Client: The target is an SCP domain-containing protein from Gordonia.

Target sequence: MEDELIALANAARGEGGLAGVWVHPGLVRFARAHAERLAGELNLYHQDLTPVLNETDLNWAAENIACGQPDAATAHLAWWNSPGHHANIMNPEFDQIGVGVAQGRNGTWFYVQLFGRRETLA

Starting minibinder: MKKHKKGMIPALMVRRNKGGEVEPFFPEAHLLEFVDYSLEDLKEIKKEYKMSDKQFKKFKKEVAELRKKLAKQ

This is the structural model for those sequences.
Amino acid sequence: MEDELIALANAARGEGGLAGVWVHPGLVRFARAHAERLAGELNLYHQDLTPVLNETDLNWAAENIACGQPDAATAHLAWWNSPGHHANIMNPEFDQIGVGVAQGRNGTWFYVQLFGRRETLA
Amino acid sequence: MKKHKKGMIPALMVRRNKGGEVEPFFPEAHLLEFVDYSLEDLKEIKKEYKMSDKQFKKFKKEVAELRKKLAKQ
Repeated sequence: MEDELIALANAARGEGGLAGVWVHPGLVRFARAHAERLAGELNLYHQDLTPVLNETDLNWAAENIACGQPDAATAHLAWWNSPGHHANIMNPEFDQIGVGVAQGRNGTWFYVQLFGRRETLA
Repeated sequence: MKKHKKGMIPALMVRRNKGGEVEPFFPEAHLLEFVDYSLEDLKEIKKEYKMSDKQFKKFKKEVAELRKKLAKQ
């Protein structure tokens, strides 16, 4: 599911004339950790993104989250049809991605998609 | 919030500002989510996004400005 969501985001960006986003290991770690928290609590809320910026080389980050969709394609379509989530996927400033997916005890899937902009070092 | 029943919540974006602090950032597409929120709903967003009072005042102003723009269409 995680690789599929990355591929769907990059396919959408390619169709829109944008450069693809590269997998960032730090974003993967934060996305997976948060998906596990959401699945464990059966709740939907944003993580604090300050640690994401403080513990990586990113100076800009965004988060799309969802639960209840049966698969990656359905989660992606839900975000795609939402203006704010769509704008995160299609933001030309982002160059990094990380995705985490976890399943709650009741079988509900939780999806966390992070984007980032790598700070240009002087 | 109105989007919870669809298994989603409003998208989040943050930037590090020139003072080195991390702050939420709301382009128009993100603000569209909030145009029909009550003040109490916006206060819950303040809590979730950990906005300062200054950041929240700016956010409310941006939402109000977008509401006016949409009313003219």

Consultant: Every structure and outcome here is computed, so each verdict reflects a prediction rather than a measurement.

Client: What happens with K6T in the binder's first helix and H30S in its second?

Consultant: The calculation disfavors this mutant. H30 rests against target G84 and hydrogen-bonds to target N88, while the shorter serine only grazes G84. Binder A29 also loses its backbone bond to G84. These losses probably outweigh T6's new contacts with target G68 and Q69, though the edits are not separated.

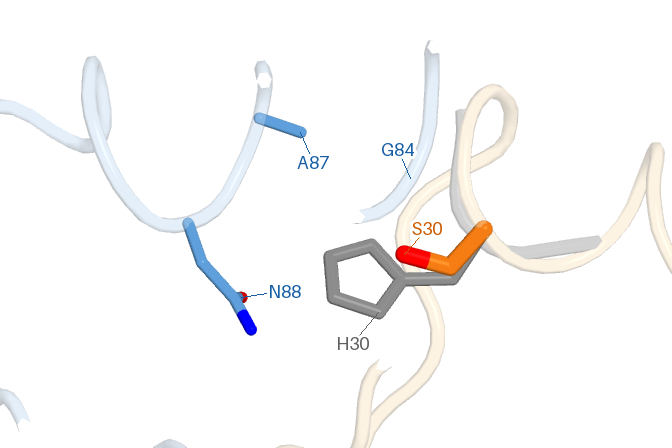
H30S beside target G84, A87 and N88, with the old side chain gray, the new one orange and target residues blue. Throughout, dashed lines are the polar contacts of just the one model drawn; the text counts only contacts that most of the models share.

Client: What about Y49F, in the third helix?

Consultant: It is predicted to be helpful, and the mutant becomes the parent sequence. Both rings lie against target H46, so the contacts don't explain the gain. Possibly the tyrosine hydroxyl is costly to bury without a partner.

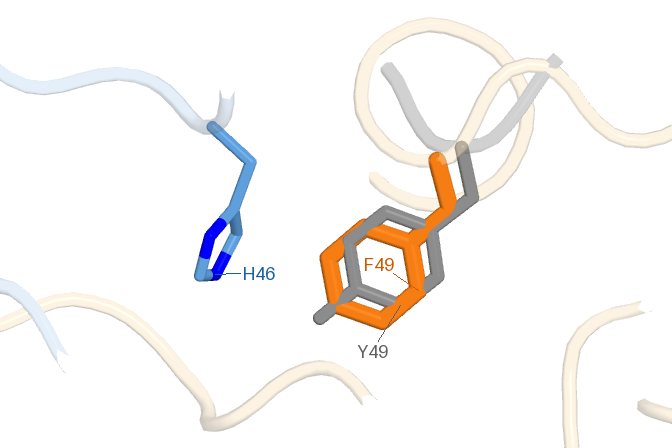
Y49F beside target H46.

Client: And P10Q with A11D, in the loop before the first strand?

Consultant: The pair is strongly disfavored. In the parent sequence, the P10 backbone bonds to target H46, and A11 nestles against target G84 and H85. The mutant cannot be placed reliably, so its contacts are unknown. Losing proline's rigidity or pushing a charge into a tight spot could each be responsible.

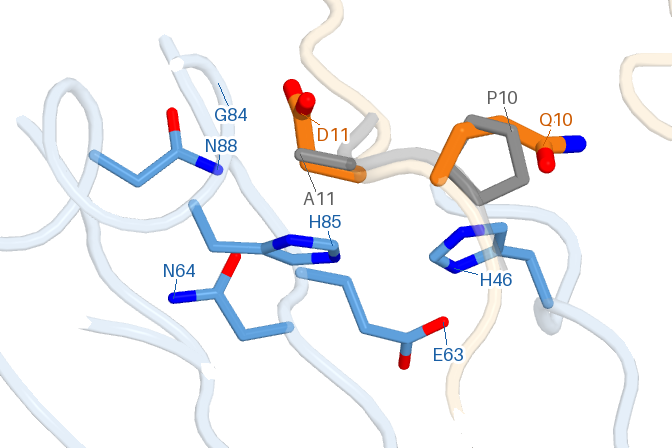
P10Q and A11D with target H46, E63, G84 and H85.

Client: How does G7P, in that same loop, fare with F49Y?

Consultant: This mutant is predicted to be harmful. P7 keeps glycine's backbone bond to target C67 and adds one to target Q69, while binder H4 loses target L44. Y49 still meets target H46, but it undoes a favored edit, which may be enough to explain the decline.

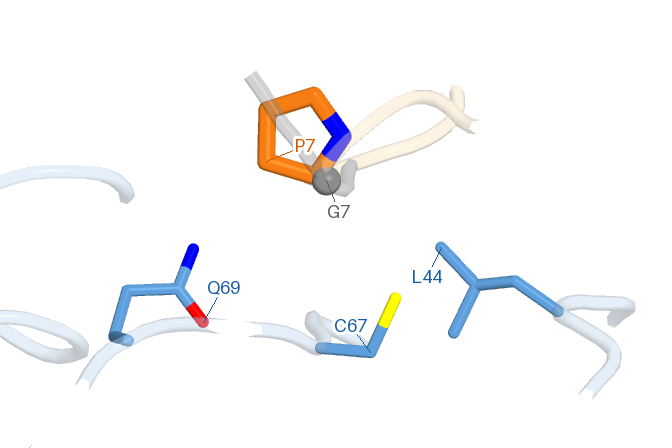
G7P near target L44, C67 and Q69.

Client: What if F49Y comes with L66A, in the fourth helix?

Consultant: That is disfavored too, despite a new salt bridge from binder K50 to target D48. Position 66 has no lasting target contact with either side chain, and position 49 stays against target H46. The restored tyrosine is the likely cause, although trimming leucine could also disturb the binder's fold.

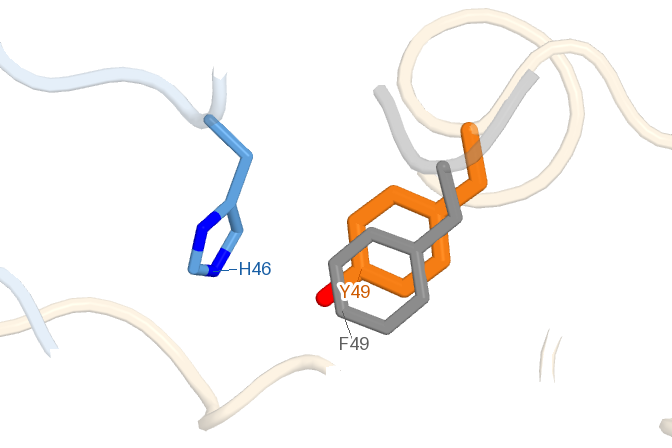
F49Y beside target H46.

Client: What does H4M do in the first helix?

Consultant: It is predicted to be harmless but no improvement, so it is not kept. Histidine touches target L44, whereas the flexible, nonpolar methionine spreads across target L42, N43, C67 and F110. A wider footprint does not necessarily make a better design.

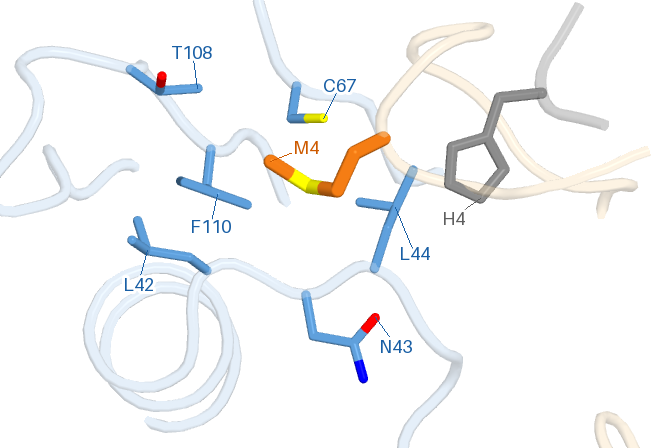
H4M near target L42, N43, L44, C67 and F110, with the old binder laid onto the new pose.

Client: And the loop edits M8G and A11G?

Consultant: Together they are predicted to be very harmful. M8 lies against target A78, W79 and H85, a largely aromatic patch that suits methionine, and glycine gives all of that up. G11 keeps a backbone bond to target H85 but loses alanine's fit against G84 and H85. Binder G7's bond to target C67 goes as well. Lost packing and a floppier loop are both plausible, and neither edit can be blamed alone.

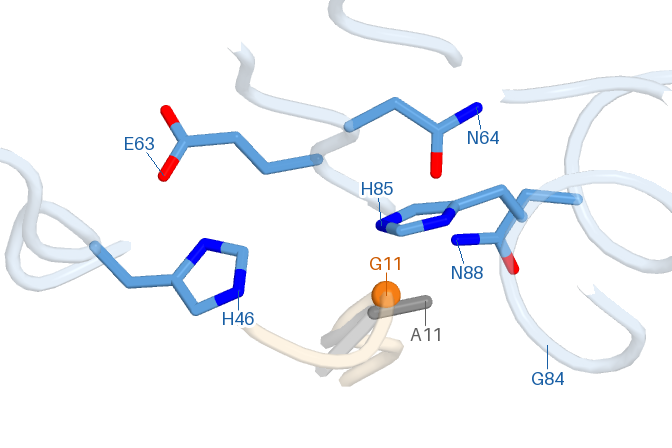
A11G with target H46, G84, H85 and N88.

Client: Suppose H4M is paired with K50R, in the loop after the third helix?

Consultant: The calculation favors this mutant, and both edits enter the parent sequence. K50 only leans on target D48. Arginine, with its several hydrogen-bond donors, reaches the backbone of target H46 and Q47 while lying along Q47 and D48. M4 covers the same patch as before, and binder K3 picks up target L44. Since H4M alone is neutral, K50R probably supplies the gain, at least alongside methionine.

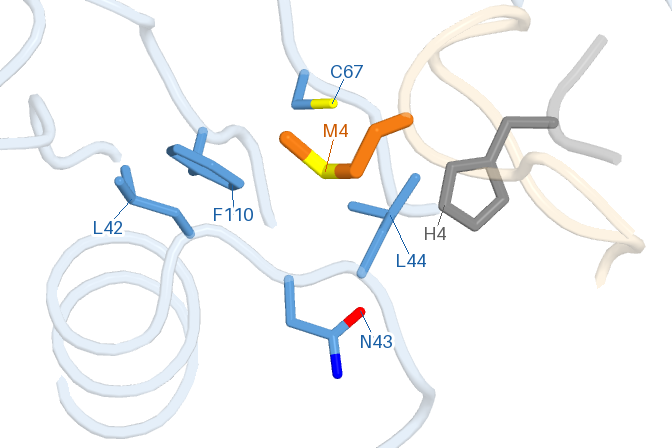
H4M with target L42, N43, L44, C67 and F110, the old binder superimposed on the new pose.

Client: How about P27L, in the loop before the second helix, with K72S in the fourth helix?

Consultant: These are predicted to be helpful, and both are carried forward. Unlike proline, L27 brushes target A87 and N91, while position 72 stays off the interface. Elsewhere, the backbone of binder L12 gains a bond to target N88, and binder H30 loses contact with A87. Such small shifts don't clearly explain the gain or show which edit provides it.

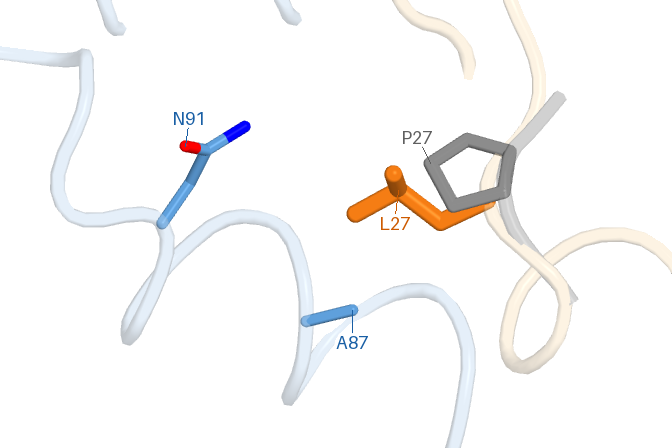
P27L near target A87 and N91.

Client: What comes of I9L in the loop before the first strand, plus L32F in the second helix?

Consultant: The calculation is indifferent, and the parent sequence stands. Leucine preserves isoleucine's contacts with target L44, Y45, H46 and I65, and its backbone bond to target H85, as suits a similar hydrophobic residue. F32 loses only a glancing contact with target P83.

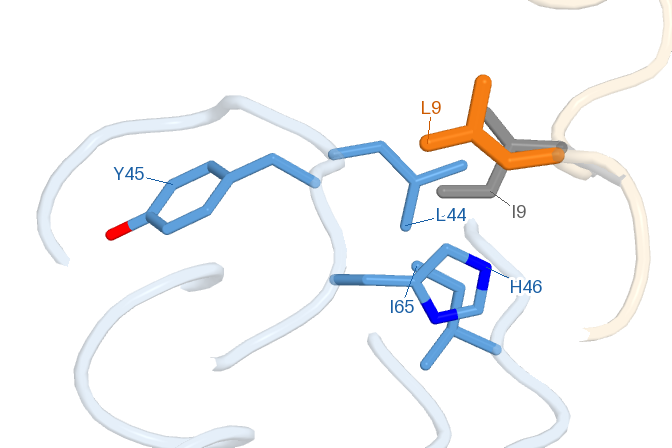
I9L among target L44, Y45, H46 and I65.

Client: Does R16E, a charge reversal in the first strand, matter?

Consultant: It comes out as harmless, without a gain, and is not kept. Glutamate gives up arginine's contact with target L53 and its hydrogen bond to target N54, but retains the backbone pairing with target N59. That suggests the main chain matters more than the side chain here.

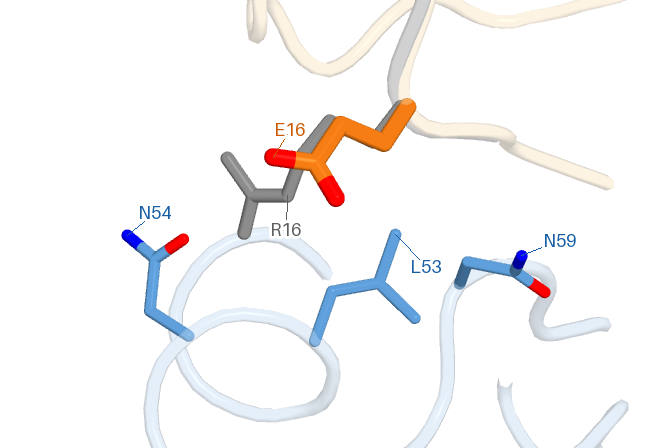
R16E beside target L53, N54 and N59.

Client: And A11V together with F49Y?

Consultant: This mutant is disfavored. The branched valine meets target H85 and N88 instead of G84 and H85. Binder L12's backbone bond to N88 gives way to one with target H46, and binder A29 leaves target P83. Crowding is plausible, but Y49, still against H46, is already disfavored on its own, so valine's share is uncertain.

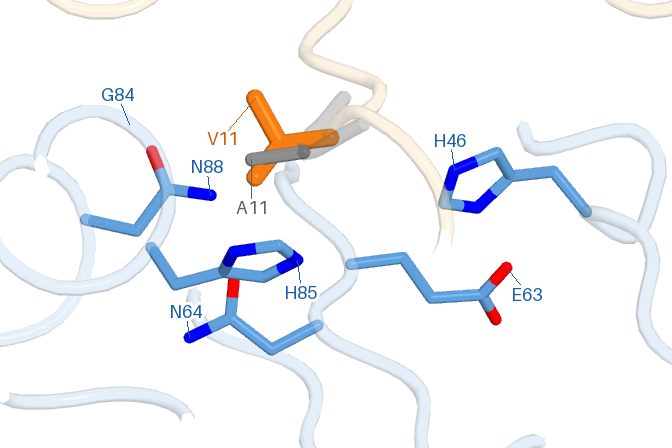
A11V with target H46, G84, H85 and N88.

Client: What about V22I in the second strand and F25W in the loop after it?

Consultant: They are predicted to make little difference, and neither is adopted. I22 touches target T50 and L53 just as valine does, and W25 replaces phenylalanine against target W60. The larger side chains find no new partners.

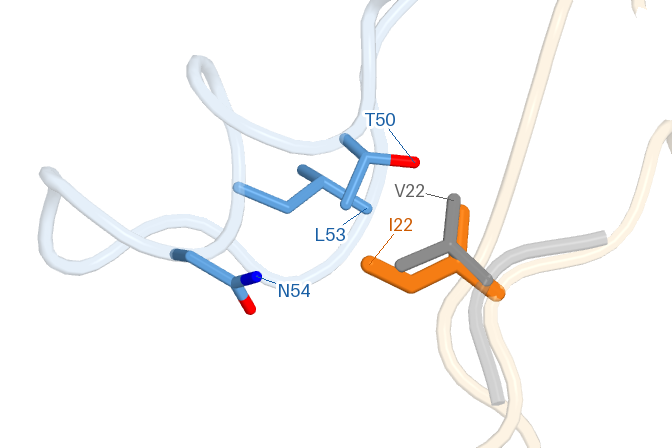
V22I near target T50, L53 and N54.

Client: How do M4V and F25S fare?

Consultant: The pair is predicted to be harmless, leaving the parent sequence unchanged. V4 loses methionine's whole patch around target L42 and F110, and S25 lets go of target W60. Those contacts appear dispensable, in the case of W60 perhaps because binder M13 and R15 also cover it.

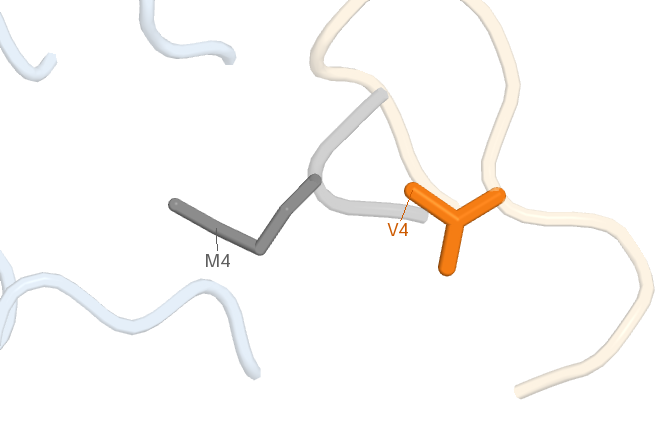
M4V with the old binder laid onto the new pose and no target residue close enough to draw.

Client: What happens with L27H and the third-helix edit E48K?

Consultant: The calculation disfavors them. E48 lies against target Y45 and H46 and hydrogen-bonds to the H46 backbone. Lysine's side chain cannot accept such a bond and only skims H46. H27 keeps a faint contact with target N91 but not A87, and binder H30 loses its bond to the target G84 backbone. E48K looks the likelier cause, though it is not isolated.

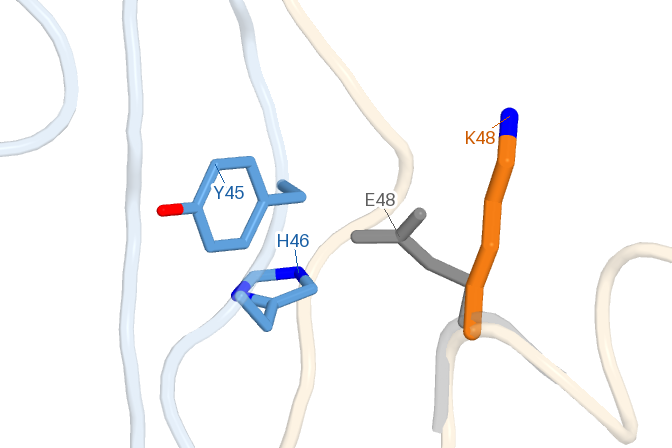
E48K beside target Y45 and H46.

Client: And I9M on its own?

Consultant: It is neutral in the calculation and is not carried forward. Methionine holds on to target L44 and I65 and the backbone bond to target H85, while losing target Y45 and H46. As with leucine, this site seems tolerant of different hydrophobic shapes.

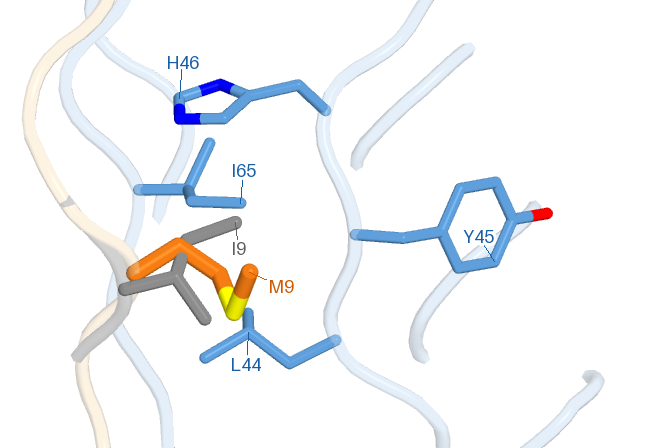
I9M among target L44, Y45, H46 and I65.

Client: What do A11Y and R16Y do?

Consultant: This mutant is predicted to be very harmful. Y11 still contacts target G84 and H85, but binder L12 loses its bond to target N88 and binder A29 leaves target P83. The same losses accompany valine, hinting that bulk at position 11 displaces its surroundings. Y16 engages target L53 and N54 yet loses the backbone pairing with target N59, which the harmless glutamate keeps. Either edit could drive the decline.

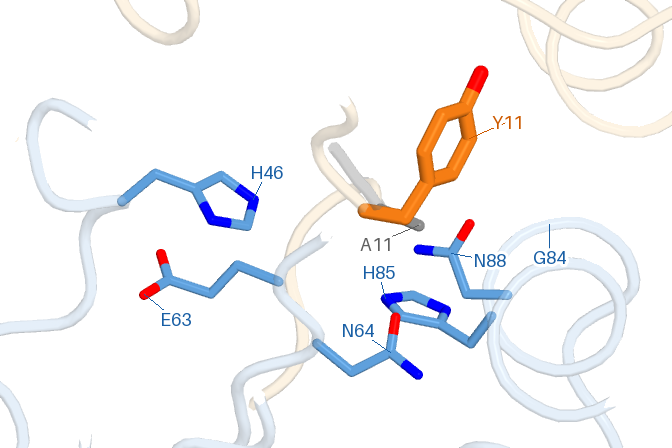
A11Y with target H46, G84, H85 and N88.

Client: Which design is best overall?

Consultant: It carries H4M, P27L, Y49F, K50R and K72S, and the calculation strongly favors it over the start, with a confidently predicted interface.

Final sequence: MKKMKKGMIPALMVRRNKGGEVEPFFLEAHLLEFVDYSLEDLKEIKKEFRMSDKQFKKFKKEVAELRKKLASQ

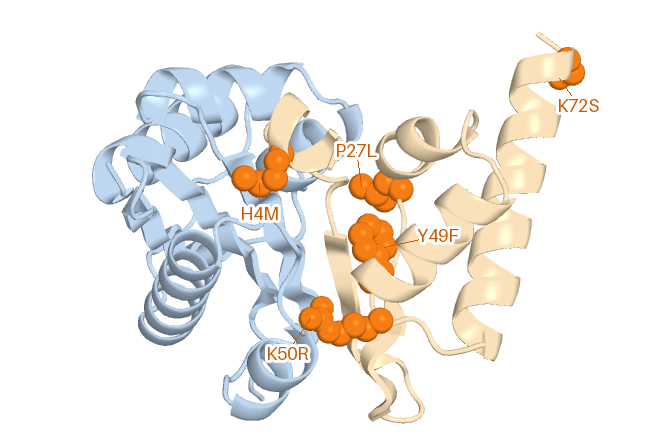
The final complex, with the target pale blue, the binder pale orange and side chains that differ from the start as orange spheres.

Client: So what does this target want from a binder?

Consultant: The predictions favor a loop and strand, binder positions 7 to 16, whose backbone pairs with target C67, E63, A61 and N59. Along it they favor methionine at 8 against target W79, a medium-sized hydrophobic residue at 9, proline at 10 and a small alanine at 11, although the evidence for 8, 10 and 11 comes from paired edits. Binder L12, M13 and V14 add nonpolar contacts but are never varied.

Around target Y45 to D48, the favored binder residues are glutamate at 48 and arginine at 50, both bonding to the target's backbone, with phenylalanine rather than tyrosine between them. Histidine at 30, reaching target N88, also seems worth keeping. Binder positions 4, 22, 25 and 32 tolerate the substitutions tried, and 16 accepts glutamate with its backbone pairing intact.

The predictions argue against stripping the central loop's side chains, putting charge or bulk at 11, shortening 30 to serine and reversing the charge at 48.